The target, ribosome assembly RNA-binding protein YhbY from Desulfobacterales: MEKLKGFEKKYLRGLAHGRKPLVLIGQKGVTPALFKAIDAALDTHELIKIKFNDFKEKDQKAAACDDIETQTGAVLVGTIGHMAIFYRPQADPDRRKIIIPGRPAKKNLSNI

The starting binder, a nanobody of 112 residues: EVQLVESGGGLVQAGGSLRLSCVASGITGGLNRMAWYRQPPGNERDWVATIGLFKTKYADSVKGRFTVSRDNAKNTLYLQMNSLEPEDTATYYCWDQYRRIWGQGTLVTVSS

In silico complex, binder last:
């Protein structure tokens, strides 16, 4: 997947606006069980919201988001309050659910 | 700087086997979500397999014949290809999902 441009992240944030958070992250942070849930949610939805409960510091949320990107390969496309929005398209272009305007819908993404 | 270098391609008869390697240099912390793609002559690059933190997925055309694995001590991704068919002829590329980098490719030719 080619690196997302700013307007593409804005588009994805807009798509995520009405979605419910699918994963809740509490005081224990991102545990192995939560990484598994995040990975499964990304496989199903490609674009998900994650809610941070009881995180007191900005740095803790940023570190958790970095961990999620590293471990799952998802891209953080933005934060809204206690929500973080992550995007990971299907590896198979033929199975992708979300189409970013201006990008090829199918096989041309695999050539980038 | 991180680089991916594929090797192990070559000429093989139909029904034969081949193991490809993808060595990552400049990485600290090991490999995470990785994939294999292939580009048949005169065609677009197609997805072959993905190995993530918890599971491995395969394109329908290679299921049961190909196996992806990794050795994080060696920063190496592998593709074991069995029961090769002429349709498997392609340049094979490894892909690092998080870092969004491609290898240079290794050519596999399957003769009938």
């Amino acid at each position: 997947m080619e690196k997302l441009k700013g307007f593409e992240k804005k588009y994805l944030r807009g798509l995520a606006h009405g979605r419910k958070p699918l994963v809740l992250i509490g005081q224990k942070g991102v545990t192995p069980a939560l990484f598994k849930a995040i990975d499964a949610a990304l496989d199903t939805h490609e674009l998900i919201k994650i809610k941070f409960n009881d995180f007191k510091e900005k740095d803790q949320k940023a570190a958790a988001c970095d961990d999620i990107e590293t471990q799952t390969g998802a891209v953080l496309v933005g934060t809204i309050g206690h929500m973080a929005i992550f995007y990971r398209p299907q590896a198979d272009p033929d199975r992708r659910k979300i189409i970013i305007p201006g990008r090829p819908a199918k096989k041309n993404l695999s050539n980038i | 700087e991180v680089q991916l270098v594929e090797s192990g391609g070559g000429l093989v008869q139909a029904g034969g086997s081949l193991r490809l390697s993808c060595v990552a240099s400049g990485i600290t912390g090991g490999l995470n979500r990785m994939a294999w793609y292939r580009q048949p002559p005169g065609n677009e690059r197609d997805w072959v397999a993905t190995i993530g933190l918890f599971k491995t997925k395969y394109a329908d055309s290679v299921k049961g014949r190909f196996t992806v694995s990794r050795d994080n001590a060696k920063n190496t991704l592998y593709l074991q290809m069995n029961s090769l068919e002429p349709e498997d002829t392609a340049t094979y590329y490894c892909w690092d999902q998080y870092r969004r980098i491609w290898g240079q490719g290794t050519l596999v030719t399957v003769s009938s």

The site lay mainly on the target's helices and adjoining loops. Binder R33, K55 and K57 formed salt bridges with an acidic patch made by target D39 and D43, while binder F54 rested against target F35, K36 and D39. Binder N32, Q97 and Y98 met the target stretch from E69 to G73, and the binder's framework W47 covered target A91 and D92.

All structures and outcomes here were computed from a structural model, and none was verified by measurement. Numbering runs sequentially along each chain and follows no antibody scheme. Each variant was built on the baseline, the best design up to that point.

The first variant paired F54→L with Y98→R, and the prediction, in brief, was far worse. In the baseline, F54 in CDR2 lay on target F35, K36 and D39, and Y98 in CDR3 lay on target E69 and T70. Both rings were removed, and the variant could not be placed reliably. Lost aromatic packing was a plausible cause, though neither substitution could be blamed alone.

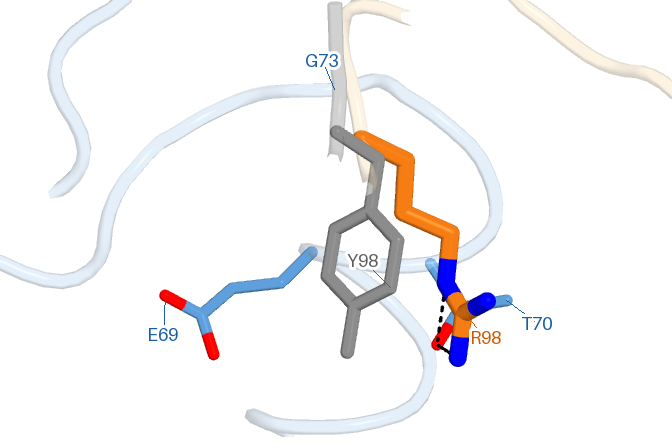
Y98→R near target E69, T70 and G73, with the old side chain gray, the new one orange and target residues blue. In every panel, a dashed line is a polar contact in that particular model; only those that persist from model to model count as bonds in the text.

Next, R33→K with F54→W lowered predicted binding sharply. R33 in CDR1 had formed salt bridges with target D39 and D43 while lying against the positive target R88. Lysine kept the charge and tryptophan kept an aromatic ring, yet no dependable pose emerged. Preserving the chemical class at both positions was evidently not enough.

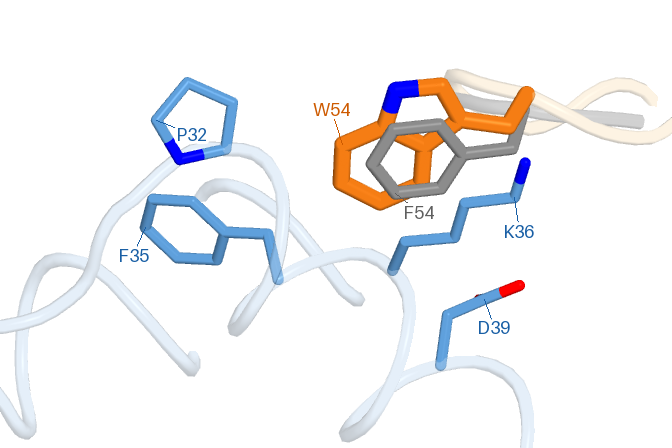
F54→W, laid onto the baseline pose, with target P32, F35, K36 and D39.

The variant with K55→H and R100→K, assessed against the target, showed a loss in predicted affinity. K55 had paired with target D43, whereas R100 only grazed target M1, G73 and V75. Histidine is mostly uncharged at neutral pH, so the salt bridge may have been lost, but the new pose was too uncertain to tell.

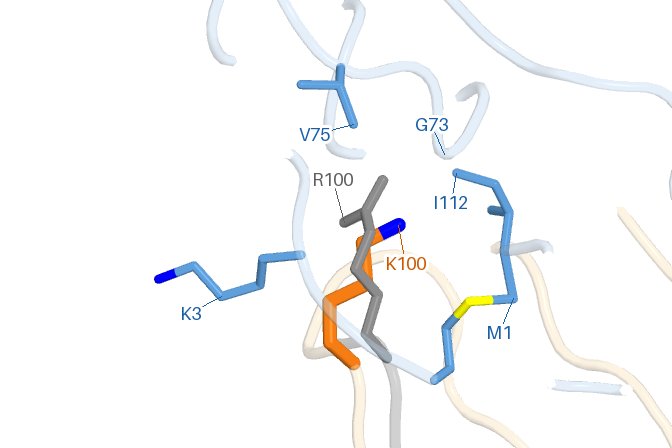
R100→K with target M1, K3, G73, V75 and I112.

When the binder underwent L53→Y and Y98→R, its complex was predicted to form much less readily. L53 had made only glancing contact with target F35 and Q71, and Y98 had rested on target E69 and T70. The model found no convincing placement. Arginine might seem a natural partner for target E69, but it had now appeared in two losing pairs.

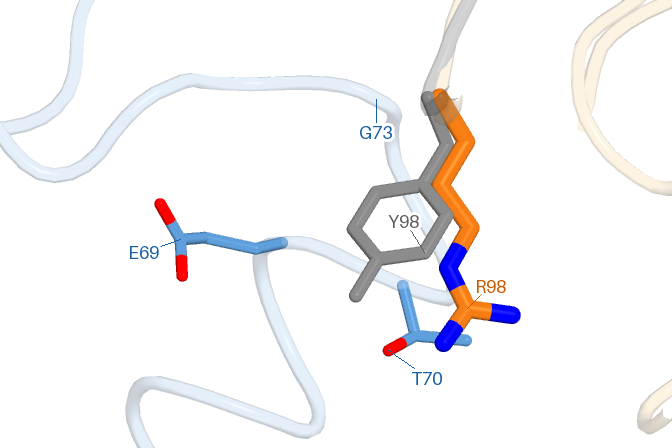
Y98→R, laid onto the baseline pose, with target E69, T70 and G73.

Carrying N32→G and Y98→L, the binder was expected to bind far worse than the baseline. Both original residues had touched target T70. Glycine removed one side chain and leucine replaced a broad ring with a smaller branched group, which may have stripped that patch of its cover. No trustworthy pose was available to check this.

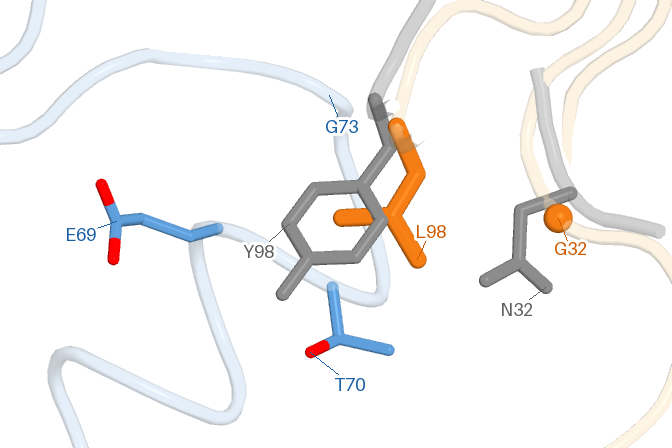
Y98→L and N32→G with target E69, T70 and G73.

For R33→T with F54→Y, the short verdict from the model was much worse. Threonine could not reproduce arginine's salt bridges to target D39 and D43, and tyrosine added a hydroxyl to the ring that had lain on target F35 and K36. With the variant's position unresolved, the contacts could not say which change mattered.

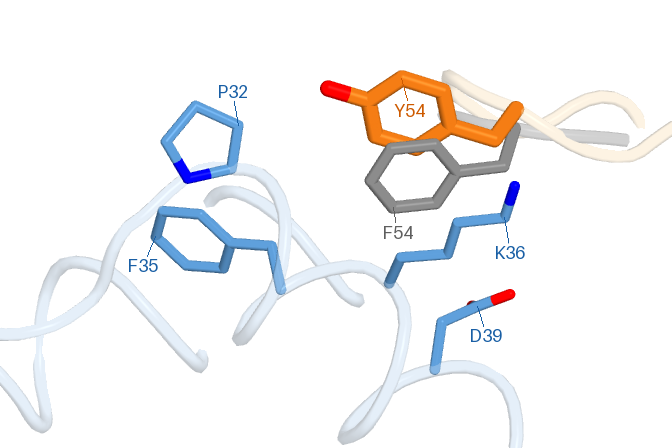
F54→Y, laid onto the baseline pose, with target P32, F35, K36 and D39.

In the following variant, N32→L with F54→Y greatly reduced modelled binding. N32 had touched target T70, and again no reliable pose replaced the old one. R33 was intact this time, so suspicion fell on the shared tyrosine, whose hydroxyl would be costly to bury without a partner. It was not tested alone, however.

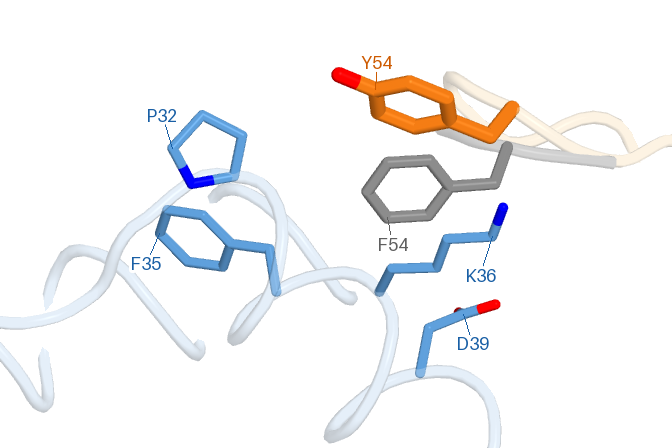
F54→Y from this variant, superimposed on the baseline pose beside target P32, F35, K36 and D39.

Variant R100→M, judged against the target, gave a large gain in predicted affinity. Where arginine had only brushed target M1, G73 and V75, methionine in CDR3 settled against target M1, E2 and K3, and the pose shifted. A flexible, uncharged side chain probably suited the nonpolar portions of these residues, and it brought no positive charge near target K3. This variant became the baseline.

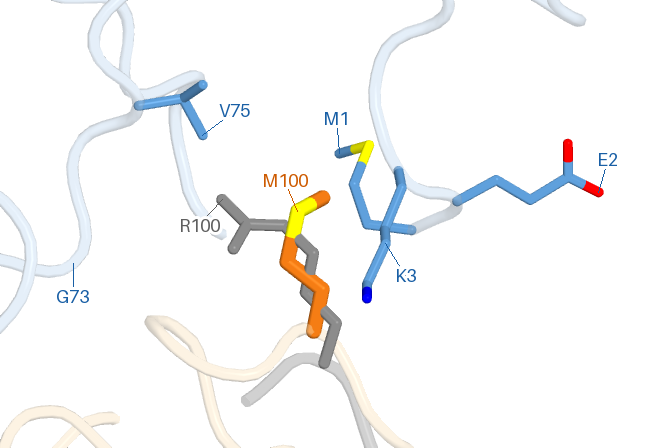
R100→M with target M1, E2, K3, G73 and V75.

With R33→S and Q97→H added, the complex was expected to form far less readily. In the new baseline, R33 bridged to target D39 and D43 and lay against target T72 and R88, while Q97 hydrogen-bonded to the backbone of target G73. The variant had no credible pose. Serine may have been too small to fill the space, or histidine may have missed the hydrogen bond.

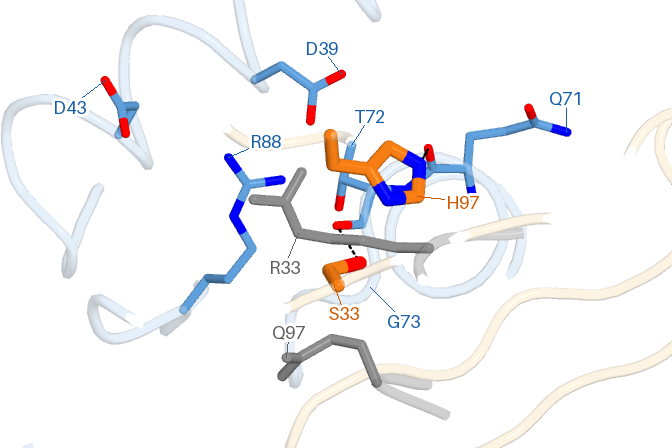
R33→S and Q97→H with target D39, D43, Q71, T72, G73 and R88.

Bearing R33→Y and L53→I, the binder was predicted to bind better than the baseline. Y33 gave up both salt bridges and lay against target T72, G73 and R88, while I53 touched target Q71 just as leucine had. A neutral ring plausibly kept the packing while easing repulsion from target R88.

Elsewhere, binder W47 gained contact with target P93 and binder T50 with target A91, although binder K57 came near the like charge of target R88. Binder N32 lost its packing against target T70, binder Y37 its hydrogen bond to the target A91 backbone, and binder D60 its salt bridge with target R95. Both substitutions were carried forward.

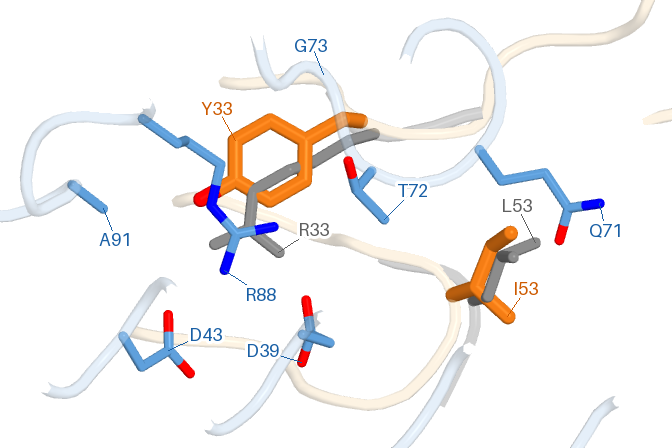
R33→Y and L53→I with target D39, D43, Q71, T72, G73, R88 and A91.

Summed up in a word, the prediction for T50→Y was worse. Tyrosine in CDR2 touched target A91 as threonine had, but the pose moved. Binder Y33 left target R88 and gained packing and a backbone hydrogen bond at target Q71, and binder Y37 regained its bond to target A91. Meanwhile binder N32 lost its packing on target Q71, and binder W47 lost target P93. The larger ring seemed to have displaced its neighbors from a better arrangement.

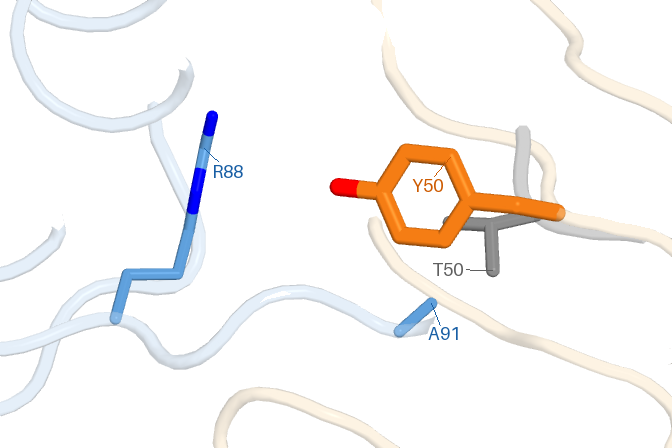
T50→Y with target R88 and A91.

Together, N32→L and K55→M cut predicted binding steeply. L32 lay against target T70 and Q71 but lacked asparagine's hydrogen bond to the T70 backbone. M55 scarcely reached target D39, where lysine had bridged to both D39 and D43. Losing these polar interactions probably outweighed any relief from binder K57 no longer sitting near target R88.

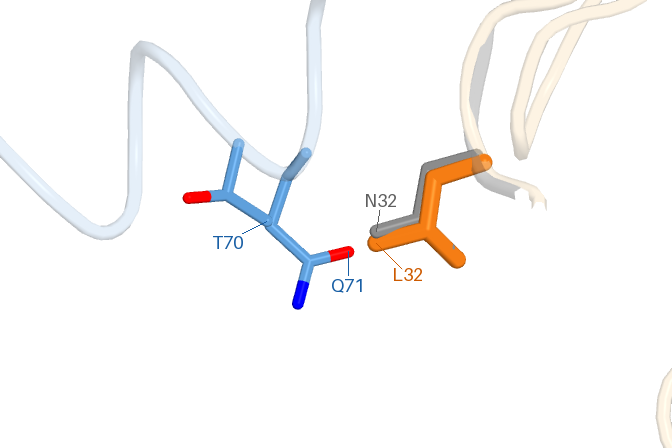
N32→L with target T70 and Q71.

The variant with F54→M and W95→F, set against the target, showed a large loss in computed affinity. F54 had covered target F35, K36 and D39, whereas W95 hardly touched target M1, and the variant could not be positioned with confidence. Losing the ring at 54 was one possible cause, but W95 might also have supported the binder's own fold.

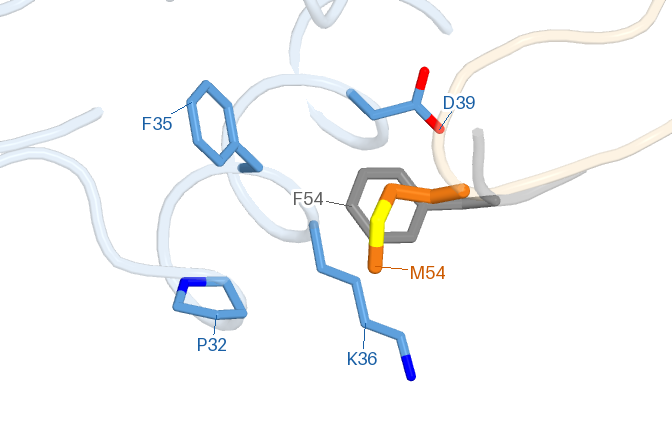
F54→M with target P32, F35, K36 and D39.

When the binder underwent F54→K alone, the modelled complex formed much less readily. Lysine still touched target K36, now placing like charges together, and it lost the contacts with target F35 and D39. Binder I53 picked up target F35 without rescuing the result. This isolated position 54 and suggested that the patch preferred a nonpolar ring to a positive charge.

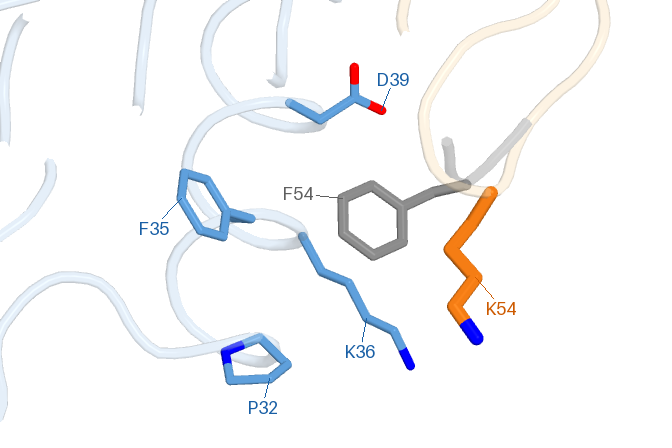
F54→K with target P32, F35, K36 and D39.

Carrying N32→H and K55→R, the binder was predicted to bind about as well as the baseline. H32 touched target T70 and Q71 without the backbone hydrogen bond. R55 kept both salt bridges and added packing against target D43, but approached the positive target R88. Binder K57 exchanged its own proximity to R88 for a hydrogen bond with target Q90. The contrast with N32→L and K55→M suggested that charge at 55 mattered more than the hydrogen bond at 32. The baseline was retained.

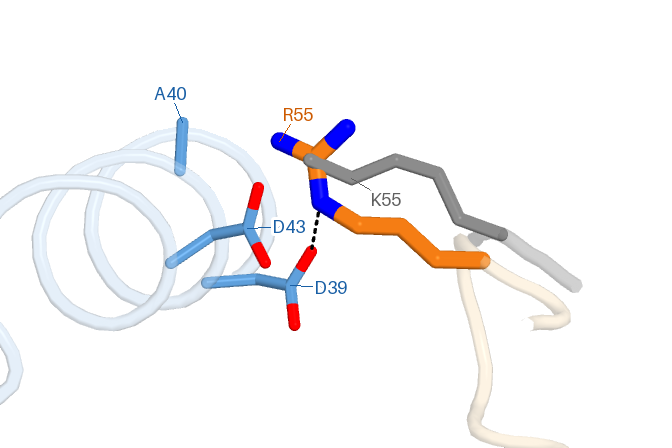
K55→R with target D39, A40 and D43.

In a word, the prediction for I53→L was neutral. Both isomers rested against target Q71, and isoleucine stayed in the baseline. Because restoring leucine changed little, the earlier gain from R33→Y with L53→I could be assigned mainly to the tyrosine.

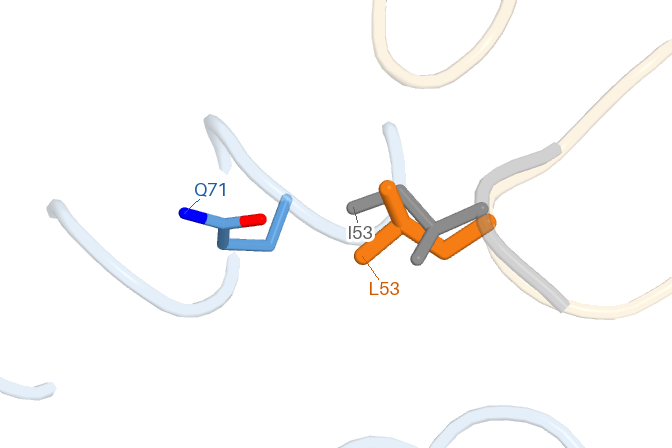
I53→L with target Q71.

The best design carried R33→Y, L53→I and R100→M. It had a confidently modelled interface and was predicted to bind far better than the start.

Its sequence: EVQLVESGGGLVQAGGSLRLSCVASGITGGLNYMAWYRQPPGNERDWVATIGIFKTKYADSVKGRFTVSRDNAKNTLYLQMNSLEPEDTATYYCWDQYRMIWGQGTLVTVSS

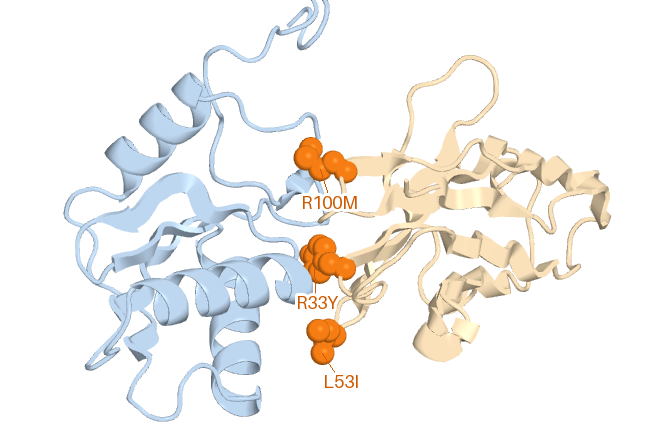
The final complex, with the target pale blue, the binder pale orange and the side chains from R33→Y, L53→I and R100→M as orange spheres.

Overall, the predictions favored sizeable uncharged side chains beside the target's positive residues: binder M100 against target E2 and K3, binder Y33 against target T72, G73 and R88, and binder F54 against target F35, K36 and D39. At the acidic target D39 and D43, they favored lysine or arginine at binder position 55, with binder K57 adding a salt bridge. Binder position 53 accepted leucine or isoleucine, and position 32 appeared to tolerate histidine in place of asparagine.

They also favored keeping binder Y98 on target E69 and T70 and binder Q97 bonded to the target G73 backbone, although that evidence came only from paired substitutions. Binder W47 covered target A91 to P93 and was never varied. The changes to avoid were a bulky ring at binder position 50, a positive charge at 54 and, less certainly, loss of the charge at 55 or any other replacement of F54.